A nanobody against a phage protein from Bacteria: substitutions at a mixed charged and nonpolar site

Phe56 of the target was the most distinctive residue of this site: a large aromatic side chain on a strand, with the charged residues Glu53, Glu54 and Arg55 just before it. Leu67, Ile68 and Thr71, on a neighbouring helix, extended the nonpolar patch, and Lys74 and Arg78 added positive charge further along. The target was a phage protein from Bacteria, and the sequence shown may be one domain of it. The binder was a nanobody, numbered sequentially along its chain. The structures and the binding outcomes described here were all produced by computation, and none was measured.

Target sequence: MNLDKAKKRIAKQVKKGFHGYPKITLAYYGVTKDCATQVVVQFTMGEGDSSQEERFSCETEIRENELIQTTLLKIIERADANSVIEIEGVGLL

Starting nanobody sequence: EVQLVESGGGVVQPGGSLRLSCVASRISVSSSVMAWYRQTPGNQRDWLATILSRDIISYADSVKGRFTVSRDNAKNTVYLQMNSLRPEDTALYYCRDILNFYWGQGTLVTVSS

Co-folded model of the target and the binder:
């Protein structure tokens, strides 16, 4: 799986919008809004449930990191989530 | 079923070191994404570090420079080397298999004089 294919598959899931639980939420963070160096993945099993978080970091733009993006896709596919939500933009660390 | 067994916890003085081990069964640690978390009473588990590959290892700011994650594929084991330990590092430490969604049972680390 290369970077472009992983990004397209993730985007396809995000485009479907929220349609129930389990839900995965992707949020990107960085020192500036122009470069994401951390991604937080939240898995929520049902409405009102606490979420399980996973975090990944690298020194450069994480949205262009092939291993991290393919790992995100593996999480999405293996979790069998109904919804994948991506928070828009890059939050500040 | 997958099992993750942490070991190496114990009581250590501030400034001391410990090496935690997480031995996996029925999966290969090299085929998954492994992480370390810790938990204090009344709080949720805090992320510490994630190893995706030998070259991609992520650390929380609170432990960066003091903790090091490594992996021994032949022993199917992930390690957490903890140096310069502080009283606030006292916690139950968990190994996590992210891709297979498993937690270990935890190993207790107590940092006190």
């Amino acid at each position: 799986m290369n970077l472009d294919k992983a990004k397209k598959r993730i985007a396809k899931q995000v485009k479907k919008g929220f349609h129930g639980y389990p839900k995965i939420t992707l949020a990107y963070y960085g020192v500036t809004k122009d470069c994401a160096t951390q991604v937080v993945v939240q898995f929520t099993m049902g409405e009102g449930d606490s979420s399980q978080e996973e975090r990944f970091s690298c020194e450069t733009e994480i949205r262009e990191n092939e291993l991290i993006q393919t790992t995100l896709l593996k999480i999405i596919e293996r979790a069998d989530a109904n919804s994948v939500i991506e928070i828009e933009g890059v939050g500040l660390l | 079923e997958v099992q993750l067994v942490e070991s190496g916890g114990g009581v250590v003085q501030p400034g001391g070191s410990l090496r935690l081990s997480c031995v996996a069964s029925r999966i290969s640690v090299s085929s998954s994404v492994m992480a370390w978390y810790r938990q204090t009473p009344g709080n949720q588990r805090d992320w510490l570090a994630t190893i995706l590959s030998r070259d991609i290892i992520s650390y929380a700011d609170s432990v960066k420079g003091r903790f090091t994650v490594s992996r021994d594929n032949a022993k199917n084991t992930v390690y957490l080397q903890m140096n310069s330990l502080r009283p606030e590092d006292t916690a139950l430490y968990y190994c996590r298999d992210i891709l297979n969604f498993y937690w270990g049972q935890g190993t207790l680390v107590t940092v006190s004089s």

In the starting complex, Leu52 of the binder lay against Phe56, Leu67, Ile68 and Thr71, while Ile56 touched Leu67. Arg96 formed a salt bridge with Glu54, Thr50 and Ser58 hydrogen-bonded to the target's backbone, and Phe101 sat against Arg78 and Ala79. This was the first template.

The first design carried F101W, in CDR3. Its binding outlook was likely negative against the template. Phe101 had touched Arg78 and Ala79; Trp101 kept Ala79, reached Phe43 and lost its contact with Arg78. The larger ring may have given up a useful neighbour here, although Leu99 gained a backbone hydrogen bond to Arg78. The template kept Phe101.

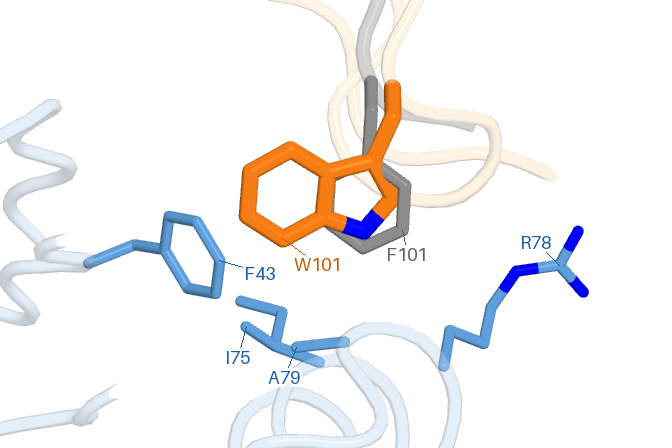
F101W, with the old side chain in gray, the new one in orange and target residues Phe43, Ile75, Arg78 and Ala79 in blue. Each close-up shows one of several predicted models, with close polar atoms joined by dashes; some don't hold up in repeat predictions, and the text doesn't count them.

The next design carried S58T, in CDR2. The predicted direction for binding was upward. Ser58 had hydrogen-bonded to the backbone of Ser57 and rested against that residue. Thr58 kept both interactions and also touched Arg55 and Phe56. The extra methyl group probably added contact without costing the hydroxyl. S58T was carried into the template.

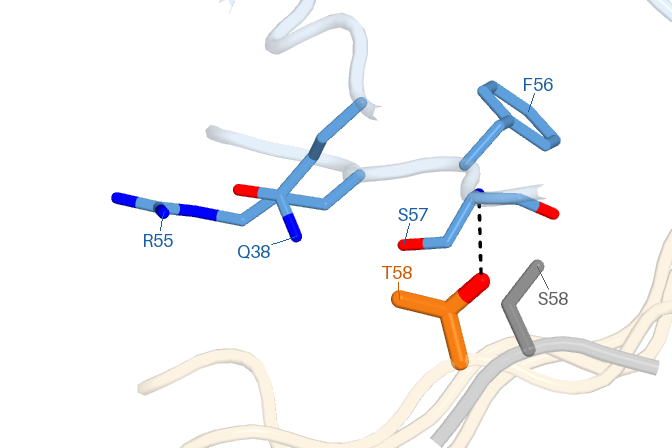
S58T beside target residues Gln38, Arg55, Phe56 and Ser57.

I98S came next, in CDR3. With it in place, the binder plausibly bound the target better than the template did. Ile98 had lain against Glu54 and Ile75; Ser98 instead hydrogen-bonded to Glu54. A small polar side chain probably suits a carboxylate better than a nonpolar one. Thr50 also gained a hydrogen bond to Glu54, though the Arg96 salt bridge was absent from this model. I98S joined the template.

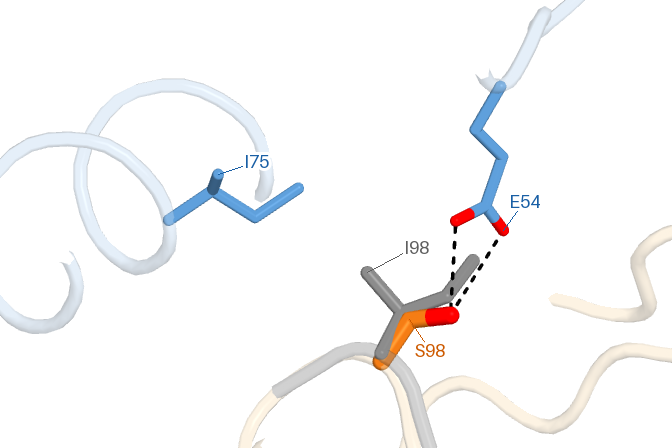
I98S beside target residues Glu54 and Ile75.

Three substitutions were then made together: R54P + D55S + L99E. The binding outlook was likely positive. Neither residue 54 nor residue 55, both in CDR2, had a steady target contact before or after. In CDR3, Leu99 had touched Lys74, whereas Glu99 formed a salt bridge with it, met Thr71 and made a backbone hydrogen bond to Arg78. Opposite charges offer a likely reason, but the three were not separated. All of them entered the template.

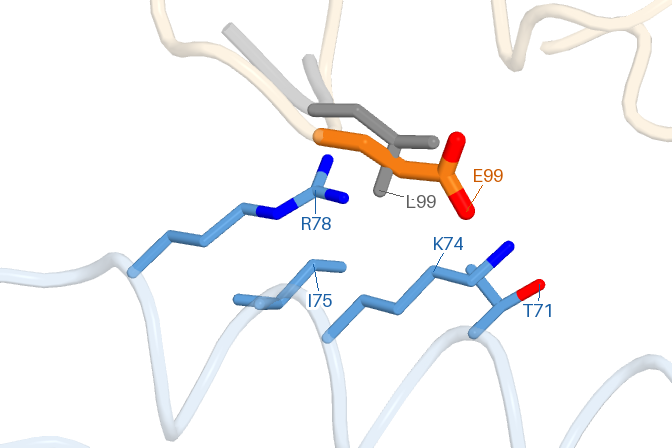
L99E beside target residues Thr71, Lys74, Ile75 and Arg78.

The following design combined V33A + T58S + F101W. The predicted direction was upward. Ala33, in CDR1, still touched Phe56. Ser58 kept its hydrogen bond to the backbone of Ser57 but gave up the wider contacts of Thr58. Trp101 now held Arg78 as well as Phe43, Ile75 and Ala79, and hydrogen-bonded to the backbone of Ile75. This broader aromatic contact may have helped, and it differed from the earlier F101W model, in which Arg78 was lost. The gain belongs to the set, and all three substitutions were carried forward.

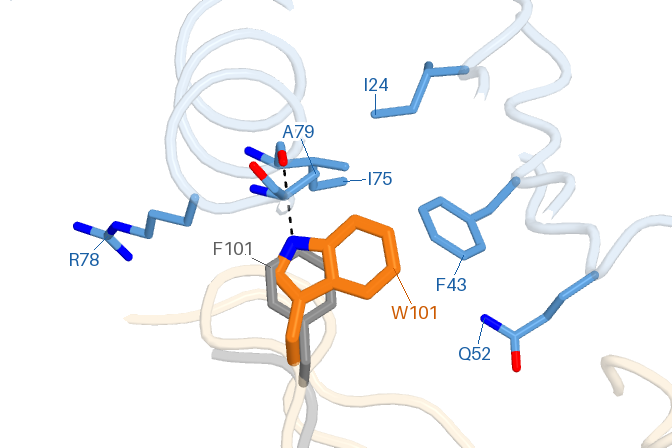
F101W in the newer template, with target residues Ile24, Phe43, Gln52, Ile75, Arg78 and Ala79.

T50V + S53N + I56M, all in CDR2, were tried next. With them in place, the binder plausibly bound the target far worse than the template. Val50 still touched Glu54 and Phe56 but lost the hydrogen bond that Thr50 had made to Glu54. Asn53 grazed Leu67 much as Ser53 had, and Met56 kept the contacts of Ile56 with Leu67 and Ile68. The missing hydrogen bond is the clearest change, though the shares of the three cannot be told apart here. The template stood.

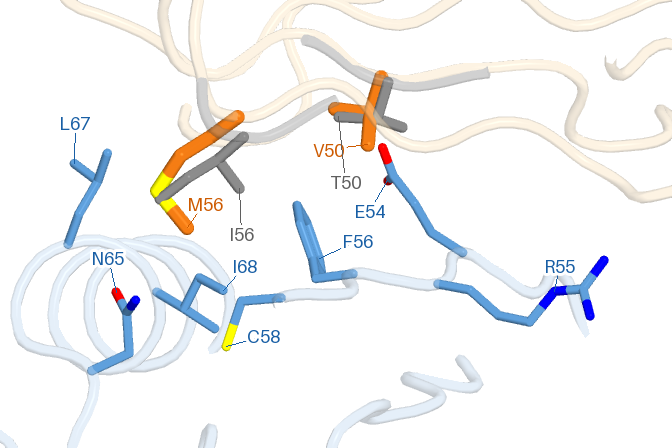
T50V and I56M, with target residues Glu54, Arg55, Phe56, Cys58, Asn65, Leu67 and Ile68.

R96I, in CDR3, replaced a positive side chain with a nonpolar one. Its binding outlook was strongly negative. In the template Arg96 formed a salt bridge with Glu54; Ile96 had no steady target contact. Losing the charge partner of Glu54 probably mattered, and Glu99 and Trp101 also lost some of their interactions. Arg96 was retained.

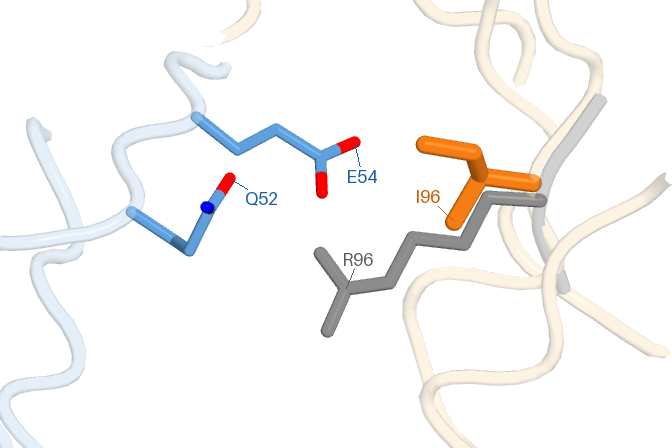
R96I beside target residues Gln52 and Glu54.

S58W placed a large aromatic side chain where Ser58 had hydrogen-bonded to the backbone of Ser57. The predicted direction was sharply downward. The model did not settle on a dependable placement for this binder, so no new contacts can be read. Trp58 was probably too bulky for a position filled by a small side chain. The template was unchanged.

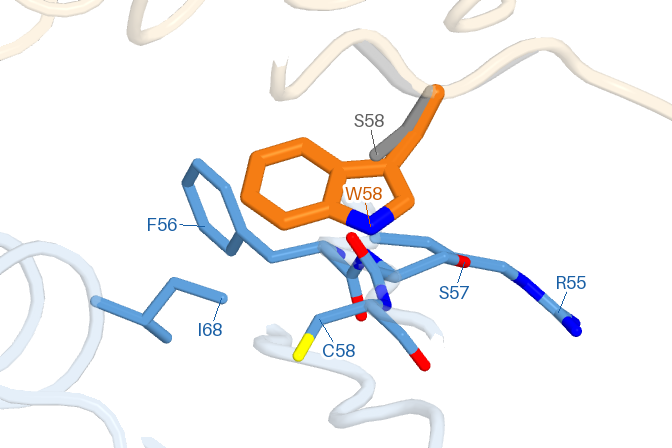
S58W laid onto the earlier design's pose, with target residues Arg55, Phe56, Ser57, Cys58 and Ile68.

L52I + S58G + R96S were then tested as a set. With them in place, the binder plausibly bound the target much worse. Leu52 had covered Phe56, Leu67, Ile68 and Thr71, Ser58 had bonded to the backbone of Ser57, and Arg96 had paired with Glu54. Again the model gave no reliable placement. Gly58 and Ser96 could not reproduce the side-chain interactions they replaced, which may have contributed, but the effect of each substitution remains unknown. None was kept.

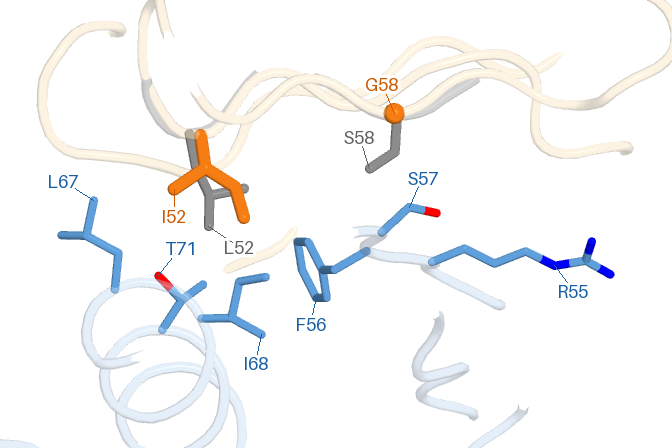
L52I and S58G, with target residues Arg55, Phe56, Ser57, Leu67, Ile68 and Thr71.

S58L put a branched nonpolar side chain at the same CDR2 position. The binding outlook was strongly negative. No trustworthy pose emerged, so the contacts of Leu58 are unknown. Unlike serine or threonine, leucine has no hydroxyl with which to bond to the backbone of Ser57, a likely part of the loss. Ser58 stayed.

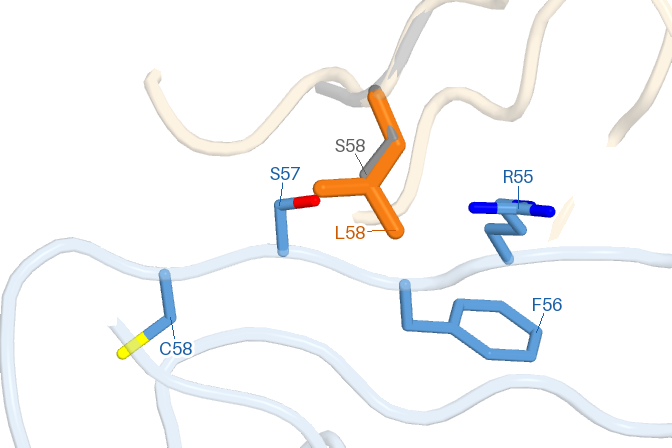
S58L laid onto the earlier design's pose, with target residues Arg55, Phe56, Ser57 and Cys58.

S53L also enlarged a CDR2 side chain. The predicted direction was steeply downward. Ser53 had only grazed Leu67, whereas Leu53 lay firmly against it. A nonpolar pair of this kind would ordinarily look favorable, so the contacts do not explain the result. The template kept Ser53.

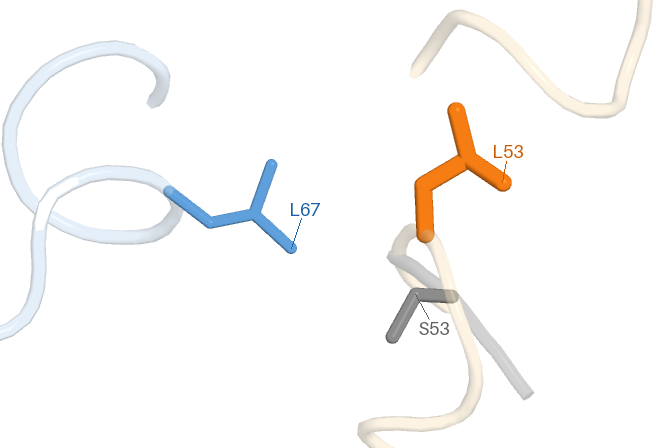
S53L beside target residue Leu67.

S53P tested proline at that position. With it in place, the binder plausibly bound the target far worse. Pro53 made the same slight contact with Leu67. Elsewhere, Trp47 and Thr50 no longer lay against Glu54, and Glu99 lost its hydrogen bond to Thr71, while Pro54 and Ser58 gained contacts. This mixed exchange does not clearly account for so large a predicted drop. The substitution was dropped.

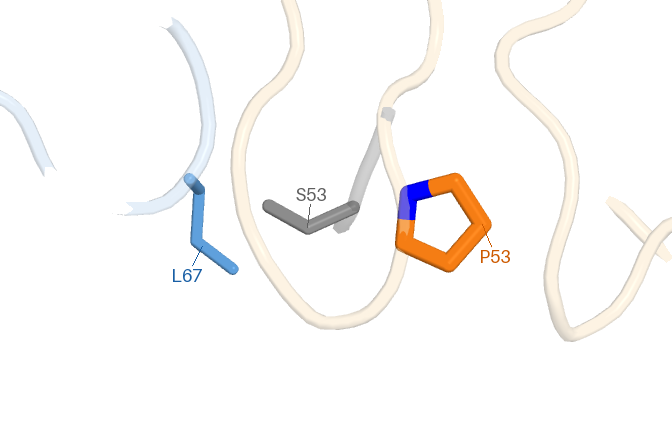
S53P beside target residue Leu67.

L52D put a negative charge in place of the leucine that had covered Phe56, Leu67, Ile68 and Thr71. The binding outlook was strongly negative. Asp52 had no steady target contact, and the whole binder adopted a different pose. A charged side chain was probably a poor match for this largely nonpolar patch. Leu52 was kept.

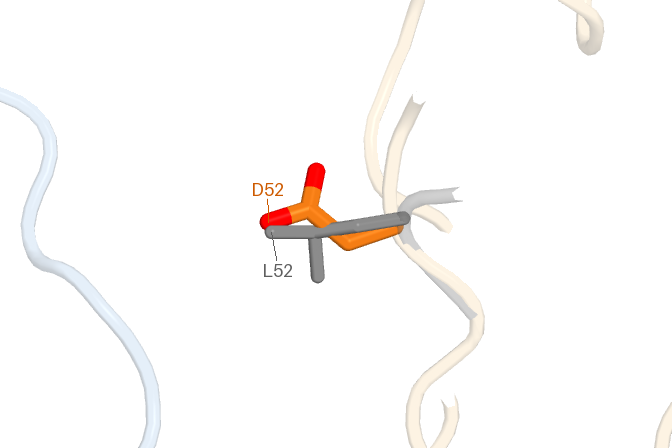
L52D, with the old binder laid onto the new pose; no target residue was close enough to be drawn.

T50V was then made alone. The predicted direction was sharply downward. Val50 still touched Phe56 but lost both the hydrogen bond and the packing contact with Glu54. Valine is similar in size to threonine but lacks its hydroxyl, so the lost polar interaction is a likely cause. Glu99 also lost its hydrogen bond to Thr71 and its salt bridge with Lys74. This substitution alone was enough for a large predicted loss. Thr50 remained.

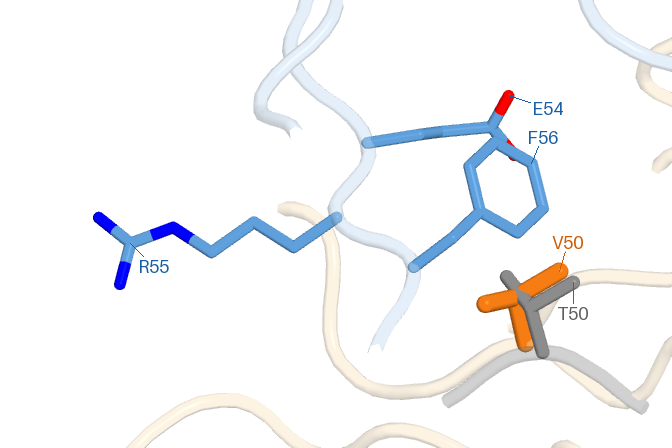
T50V beside target residues Glu54, Arg55 and Phe56.

T50S + R96H + S98D changed three residues around Glu54. With them in place, the binder plausibly bound the target far worse. Ser50 kept the hydrogen bond to Glu54, but His96 had no steady target contact, and Asp98 brought a negative charge close to Glu54 where Ser98 had hydrogen-bonded. Repulsion between like charges may have contributed, although the set does not isolate it. The template was unchanged.

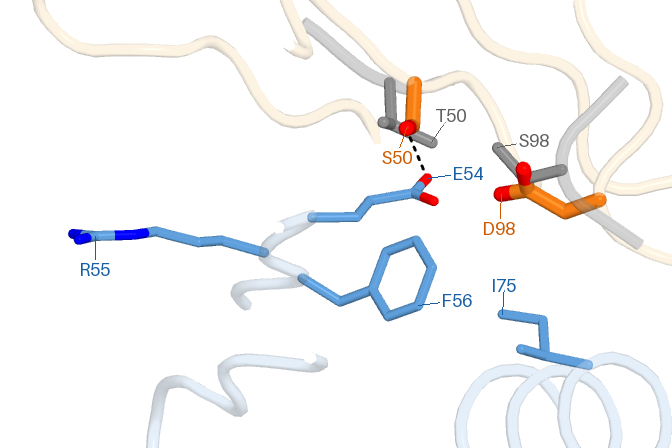
T50S and S98D, with target residues Glu54, Arg55, Phe56 and Ile75.

I56F exchanged one nonpolar CDR2 side chain for a larger, aromatic one. The binding outlook was strongly negative. Phe56 of the binder kept the contacts of Ile56 with the target's Leu67 and Ile68. Around it, Trp47 and Thr50 no longer lay against Glu54, while Tyr37 and Arg96 gained hydrogen bonds. The extra bulk may have disturbed the fit, but the contacts do not settle the matter. Ile56 was retained.

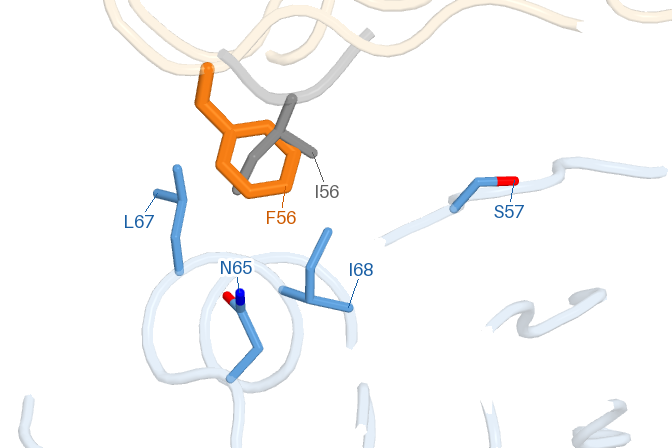
I56F, with target residues Ser57, Asn65, Leu67 and Ile68.

The best design overall was the one that introduced V33A + T58S + F101W. Relative to the start it carried V33A, R54P, D55S, I98S, L99E and F101W, with Ser58 restored, and it was predicted to bind far better than the starting nanobody.

Best design sequence: EVQLVESGGGVVQPGGSLRLSCVASRISVSSSAMAWYRQTPGNQRDWLATILSPSIISYADSVKGRFTVSRDNAKNTVYLQMNSLRPEDTALYYCRDSENWYWGQGTLVTVSS

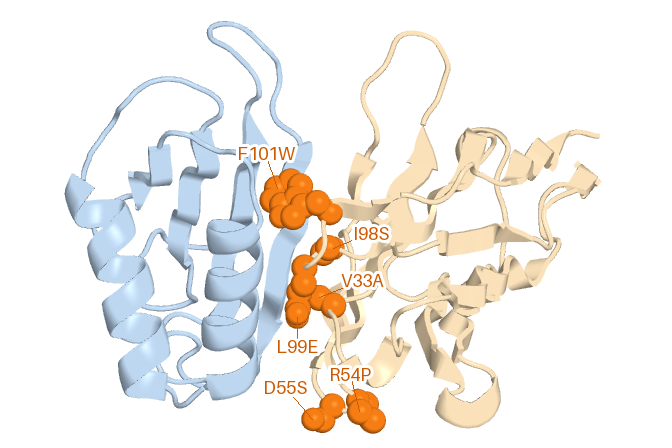
The whole complex, with the target in pale blue, the binder in pale orange and the side chains that differ from the start as orange spheres.

For this target, the predictions favored a binder that answered Glu54 with polar and positive groups while covering the nonpolar patch beside it. Arg96 supplied the positive charge, and every design that replaced it was predicted to be far worse, though only R96I did so alone. Thr50 needed its hydroxyl, as T50V showed; serine there was tried only in company. At position 98, small and polar was favored over nonpolar, and a negative charge looked risky.

Leu52 covered Phe56, Leu67, Ile68 and Thr71, and an acidic residue there was strongly disfavored. Ile56 served better than phenylalanine, and probably better than methionine, which was never tested alone. Position 58 favored a small side chain with a hydroxyl: threonine improved an early template, serine sat in the best design, and tryptophan and leucine fared badly. Ser53 was best left alone, for reasons the contacts do not reveal.

Near Lys74, an acidic Glu99 was a reasonable choice, though its benefit was never isolated. Trp101 depended on context: it was unfavorable in the starting nanobody but part of the best design, where it spanned Phe43, Ile75, Arg78 and Ala79. The predictions therefore favored keeping the contacts with Glu54 and the nonpolar patch intact, avoiding bulk at position 58, and retesting a rejected substitution once its surroundings have changed.